The target is an IS66 Orf2-like protein from *Anaerobiospirillum thomasii*. Its site combines arginine-rich loops with a helical stretch carrying both polar and hydrophobic side chains.

Target sequence: MRFFETGEIYYCSAPVDWRMRMRSLSSYSSALLGINIRDKDCYVIFRNRHGNALRALHYRQGQMMMLEAALDEDRAKYPMVRIENGKAVFTLSREELACLFNRGVGAVTTSR

Starting minibinder, 66 residues: DLEGIRQILLDMFREQNPDGKISDAAKEAGAQEVVDEAAREGITDPDEILALYDEVLARLRREAAQ

A model of the two together, with the target as the first chain:
């Protein structure tokens, strides 16, 4: 199985409480982001407040799956994605996704 | 959407109960309690809602430990 191979990539603008796991993140996606992962081929990415961990939520064939990535270096942070008008969620291109997971130096560019 | 927020909180209560000591009924009541209090006080800020959740979770954990 290859994560991120197909489907829309969504990124949640606000960090989430890191005690949230698959079920609460799925409910969060539906209720607050308007994205039901059971109904479309997509991934929803969340980050913790510290900025050093990401969780990508995906649903496939009756399976709710979550990939967690965390930086292995002290004080390292993932690039922050900024939004200008308070959108709760936005779509990443595959290039932006790669930049995020390649630990791009500085913020992921959200230039409009 | 209070029902969506209640469901999020209920799922969080379920996820914060790995040893199973807090009953399903207590988790459901706890989620409803947080939503009811937020609605009564006009609280919409997520951090304030999480503070209410934290208070209820701490109480539920103490009750389960007795």
């Amino acid at each position: 199985m290859r994560f991120f191979e197909t489907g829309e990539i969504y990124y949640c603008s606000a960090p989430v409480d890191w005690r949230m796991r698959m079920r609460s993140l799925s409910s969060y996606s539906s209720a607050l982001l308007g994205i039901n992962i059971r109904d479309k081929d997509c991934y929803v990415i969340f980050r913790n407040r510290h900025g050093n961990a990401l969780r990508a939520l995906h649903y496939r064939q009756g399976q709710m799956m979550m990939l967690e990535a965390a930086l292995d270096e002290d004080r390292a942070k993932y690039p922050m994605v900024r939004i200008e008008n308070g959108k709760a969620v936005f779509t990443l291109s595959r290039e932006e996704l790669a930049c995020l997971f390649n630990r791009g130096v500085g913020a992921v560019t959200t230039s409009r | 959407d209070l029902e969506g927020i209640r469901q999020i909180l209920l799922d969080m209560f379920r996820e914060q109960n790995p040893d199973g000591k807090i009953s399903d009924a207590a988790k459901e009541a706890g989620a409803q309690e947080v939503v009811d209090e937020a609605a009564r006080e006009g609280i919409t800020d997520p951090d304030e809602i999480l503070a209410l959740y934290d208070e209820v979770l701490a109480r539920l954990r103490r009750e389960a430990a007795q």

On the target, the loops supply D17, R19, M20, R21 and R49, and the helical part supplies M22, R23, S24, S27, Y28, A31 and L32. The binder faces them with its first and third helices. Nothing here has been tested in an assay: the structures and all effects on binding are a model's predictions. Each variant makes substitutions in the best design so far and is compared with it.

## Variant 1: position 15

Changing E to K at position 15, in helix 1, is predicted to impair binding severely. The glutamate hydrogen-bonds to the backbone of target R21, R23 and S24, and to the S24 side chain. With lysine, the binder cannot be placed reliably. A likely reason is that lysine cannot accept these bonds and brings positive charge toward arginines.

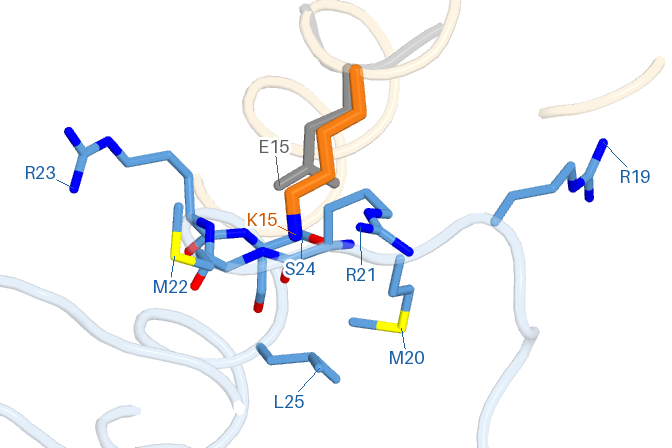
E to K at position 15, overlaid on the earlier pose, with the old side chain gray, the new one orange and target R19 through L25 blue. Dashes in these pictures mark polar contacts in a single prediction; a bond that most other predictions lack is treated as absent in the text.

## Variant 2: positions 27 and 28

K to L at position 27 and E to Q at position 28 together give a predicted gain, and both are carried forward. These helix 2 positions make no lasting contact with the target before or after, so contacts do not explain the gain, and neither substitution can take sole credit.

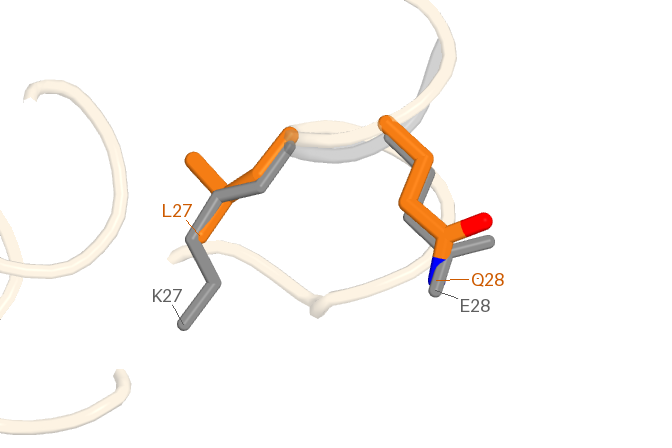
K to L at position 27 and E to Q at position 28, with no target residue near enough to draw.

## Variant 3: position 46

With P to F at position 46, in helix 3, the modelled interaction gets stronger. The proline has no consistent partner, whereas phenylalanine rests against target Y28 and L32. It probably helps by covering more of the hydrophobic patch that binder I8 already touches. The substitution is kept.

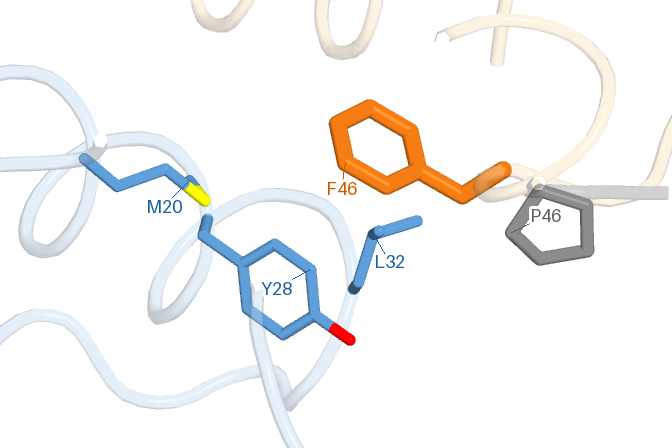
P to F at position 46, with target M20, Y28 and L32.

## Variant 4: position 15

E to K at position 15, now made in the updated design, brings a large predicted loss. Once more, removing the glutamate that bonds to target R21, R23 and S24 leaves no dependable binding arrangement. The substitutions gained since do not appear to compensate.

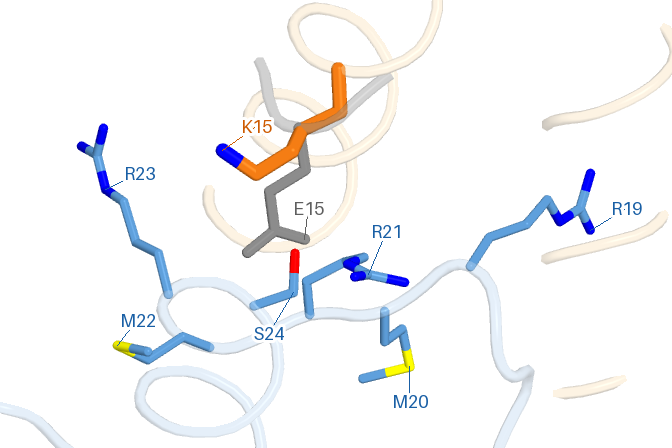
E to K at position 15, with target R19 through S24.

## Variant 5: positions 11 and 53

Combining D to E at position 11 with Y to L at position 53 is expected to make a weaker binder. In helix 1, E11 still lies against target R23 and S24 but loses the hydrogen bond to target S27, perhaps because it is longer. Position 53, in helix 3, only grazes target R19 either way. Binder I8 gains contact with target A31, and either substitution could be behind the loss.

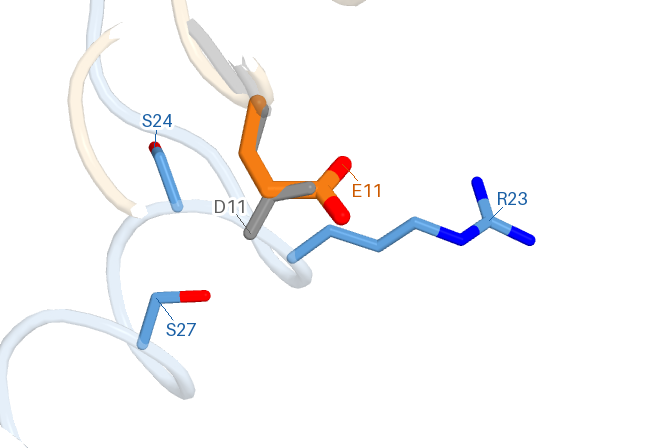
D to E at position 11, with target R23, S24 and S27.

## Variant 6: positions 11 and 12

D to F at position 11 plus M to Q at position 12 is predicted to impair binding greatly. Beforehand, D11 hydrogen-bonds to target S27 and M12 sits against target M20 and S24; afterwards, the binder's placement is uncertain. Phenylalanine cannot make that bond, and glutamine is a more polar neighbour for methionine, so both may contribute.

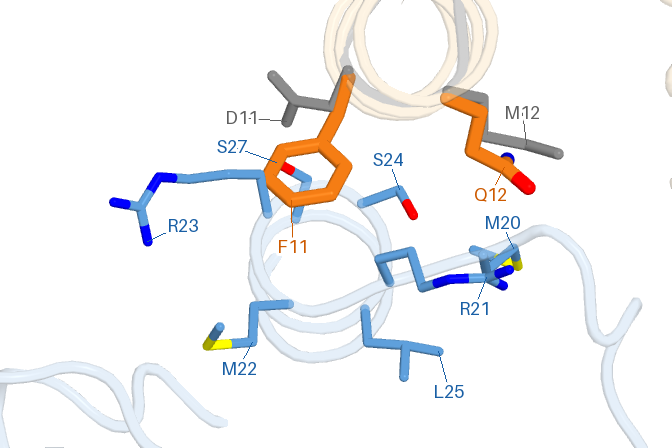
D to F at position 11 and M to Q at position 12, overlaid on the earlier pose, with target M20 through L25 and S27.

## Variant 7: position 8

Substituting I to H at position 8, in helix 1, weakens the modelled interaction. Isoleucine nestles against target S27, Y28 and L32. Histidine leaves L32, meets target M20 and S24, and hydrogen-bonds to S27 and the backbone of S24 and Y28. Binder M12 also loses target S24, and binder L50 loses target D17. The new polar bonds apparently do not repay the lost packing.

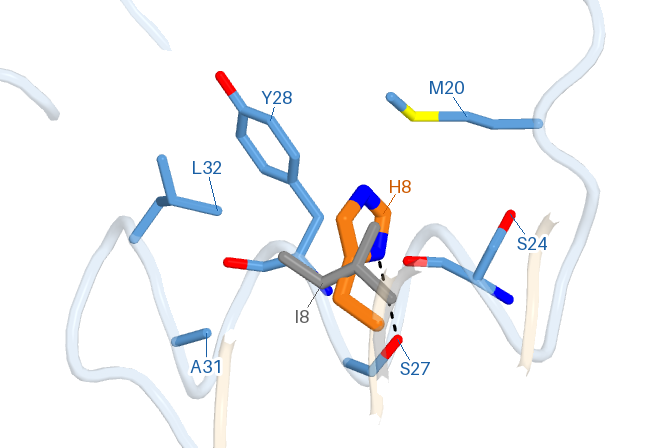
I to H at position 8, with target M20, S24, S27, Y28, A31 and L32.

## Variant 8: position 46

F to Y at position 46 produces a predicted loss. The ring keeps target Y28 but no longer reaches L32, and binder M12 loses target S24. Tyrosine adds only a hydroxyl, which may be unwelcome in this hydrophobic patch.

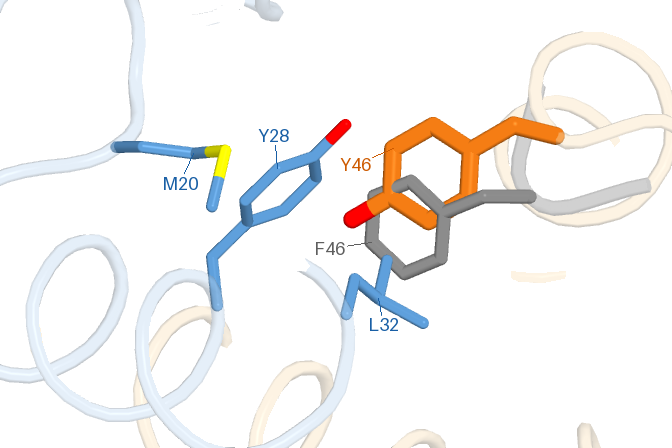
F to Y at position 46, with target M20, Y28 and L32.

## Variant 9: positions 15 and 47

With E to D at position 15 and D to E at position 47, the design is expected to be a much weaker binder. In helix 3, either acid at position 47 forms a salt bridge with target R49. D15, however, merely touches target R21 and makes none of glutamate's hydrogen bonds, suggesting it is too short. Binder Q16 also loses its bond to the target R19 backbone, and binder M12 its contact with target S24.

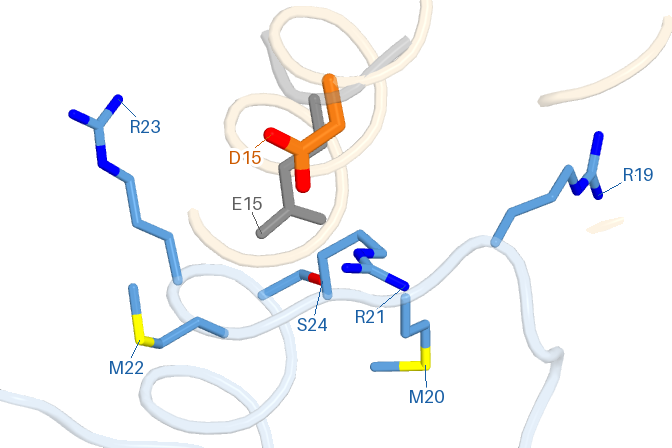
E to D at position 15, with target R19 through S24.

## Variant 10: position 7

Q to M at position 7 leaves predicted binding about the same. Both side chains only brush target S27 from helix 1, which suggests a peripheral position. Binder I8 picks up target A31, but the substitution is not kept.

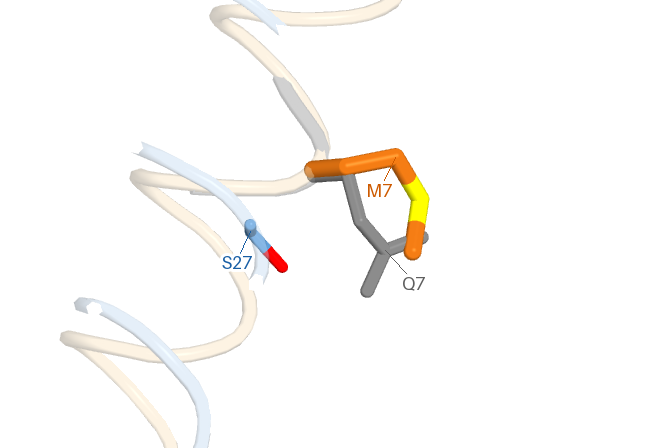
Q to M at position 7, with target S27.

## Variant 11: positions 17 and 55

N to D at position 17 and E to K at position 55 make little difference to the modelled interaction. These binder positions, in a loop and helix 3 respectively, have no persistent target contact in either form. The best design so far stands.

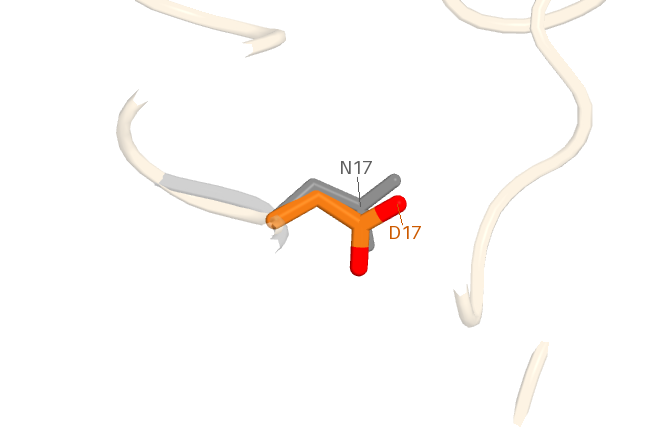
N to D at position 17, with no target residue near enough to draw.

## Variant 12: position 15

E to R at position 15 causes a large predicted loss. The glutamate's hydrogen bonds vanish, and the arginine lies against target R21, where like charges probably repel. Nearby, binder D11 moves its hydrogen bond from target S27 to S24, while binder I8 and M12 lose target L32 and S24 respectively.

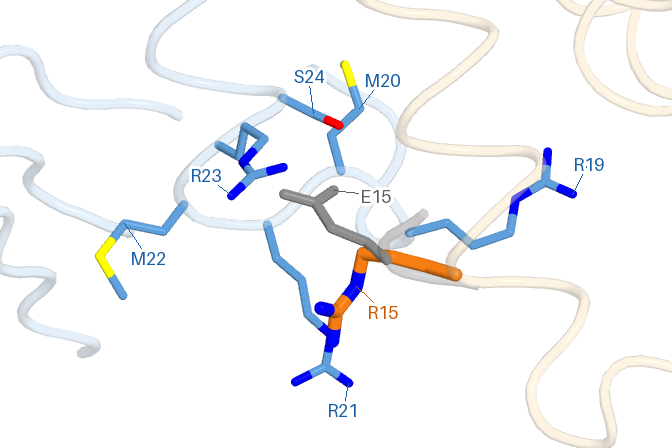
E to R at position 15, with target R19 through S24.

## Variant 13: position 12

After M to L at position 12, predicted binding is essentially unchanged. Leucine keeps target M20 and trades S24 for R19, while binder I5 and I8 gain target L32 and A31 respectively. Another hydrophobic side chain of similar size seems to serve about equally well, and methionine stays.

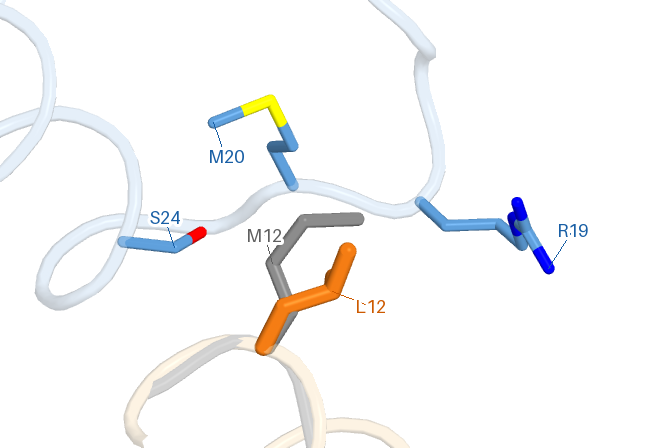
M to L at position 12, with target R19, M20 and S24.

## Variant 14: position 47

On its own, D to E at position 47 is predicted to be roughly neutral and is not adopted. The salt bridge to target R49 survives, although binder L50 loses target D17. This points to position 15 as the main source of the loss in variant 9.

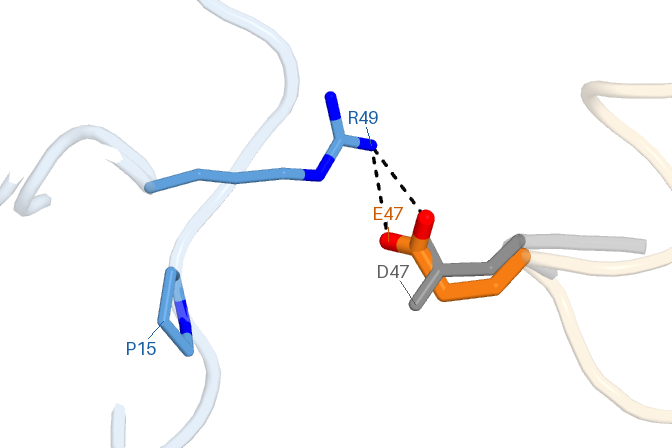
D to E at position 47, with target P15 and R49.

## Variant 15: position 50

With L to F at position 50, in helix 3, the modelled interaction gets far weaker. Both residues lean on target D17, and the only contact lost is the packing of binder Q16 against target R19. The ring may be too bulky, but the contacts do not explain so large an effect.

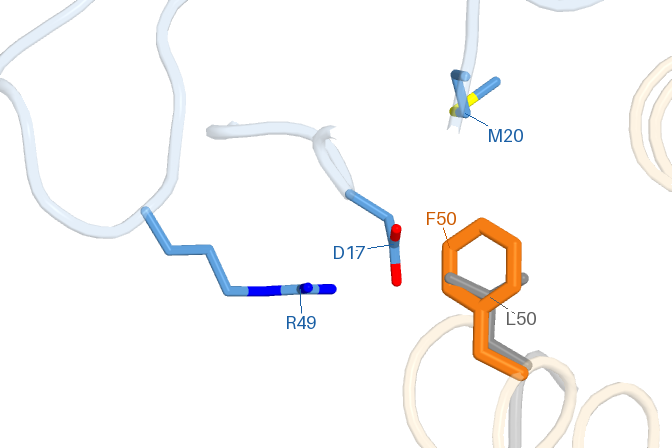
L to F at position 50, with target D17, M20 and R49.

## Variant 16: positions 15 and 57

Pairing E to Y at position 15 with L to F at position 57 is predicted to impair binding sharply. Y15 touches target R19 and R21 without glutamate's hydrogen bonds, and position 57, in helix 3, loses its faint contact with R19. Helix 1 gains contacts with target R19 and M20 but gives up others with S24, S27 and L32. Earlier variants make position 15 the likelier cause, though the two are not separated here.

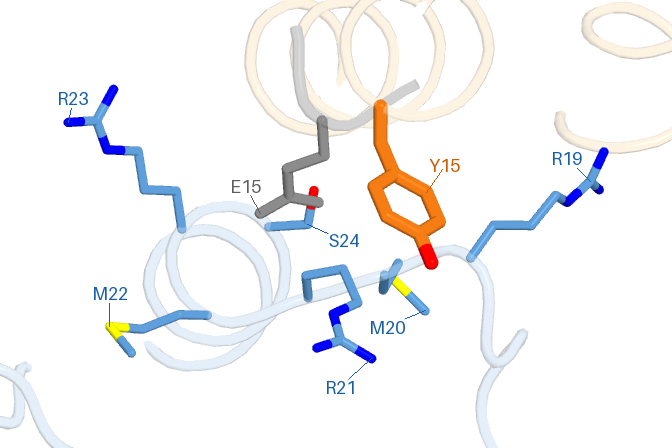
E to Y at position 15, with target R19 through S24.

## What the target wants

The overall best is variant 3, which carries K to L at position 27, E to Q at position 28 and P to F at position 46. It is expected to be a much stronger binder than the start, and its interface is modelled with confidence.

Final sequence: DLEGIRQILLDMFREQNPDGKISDAALQAGAQEVVDEAAREGITDFDEILALYDEVLARLRREAAQ

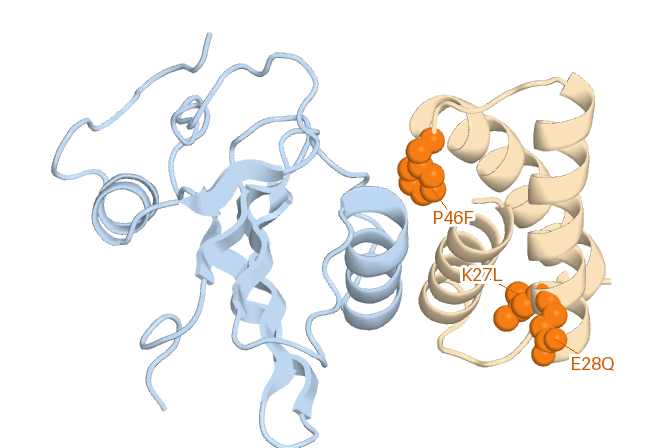
The final complex, with the target pale blue, the binder pale orange and side chains that differ from the start as orange spheres.

Above all, the predictions favor glutamate at binder position 15, with the charge and reach to bond to the backbone of target R21, R23 and S24. They favor nonpolar side chains against target Y28 and L32, namely isoleucine at 8 and phenylalanine at 46, along with methionine or leucine at 12 against target M20, and leucine at 50.

Around these, the favored design keeps hydrogen bonds from binder D11 to target S27 and from binder Q16 to the target R19 backbone. It also pairs acids with target arginines: either acid at 47 with R49, and D54, which is never varied, with R19.

The predictions argue against a positive, shorter or aromatic side chain at 15, added polarity at 8 or 46, and phenylalanine at 50.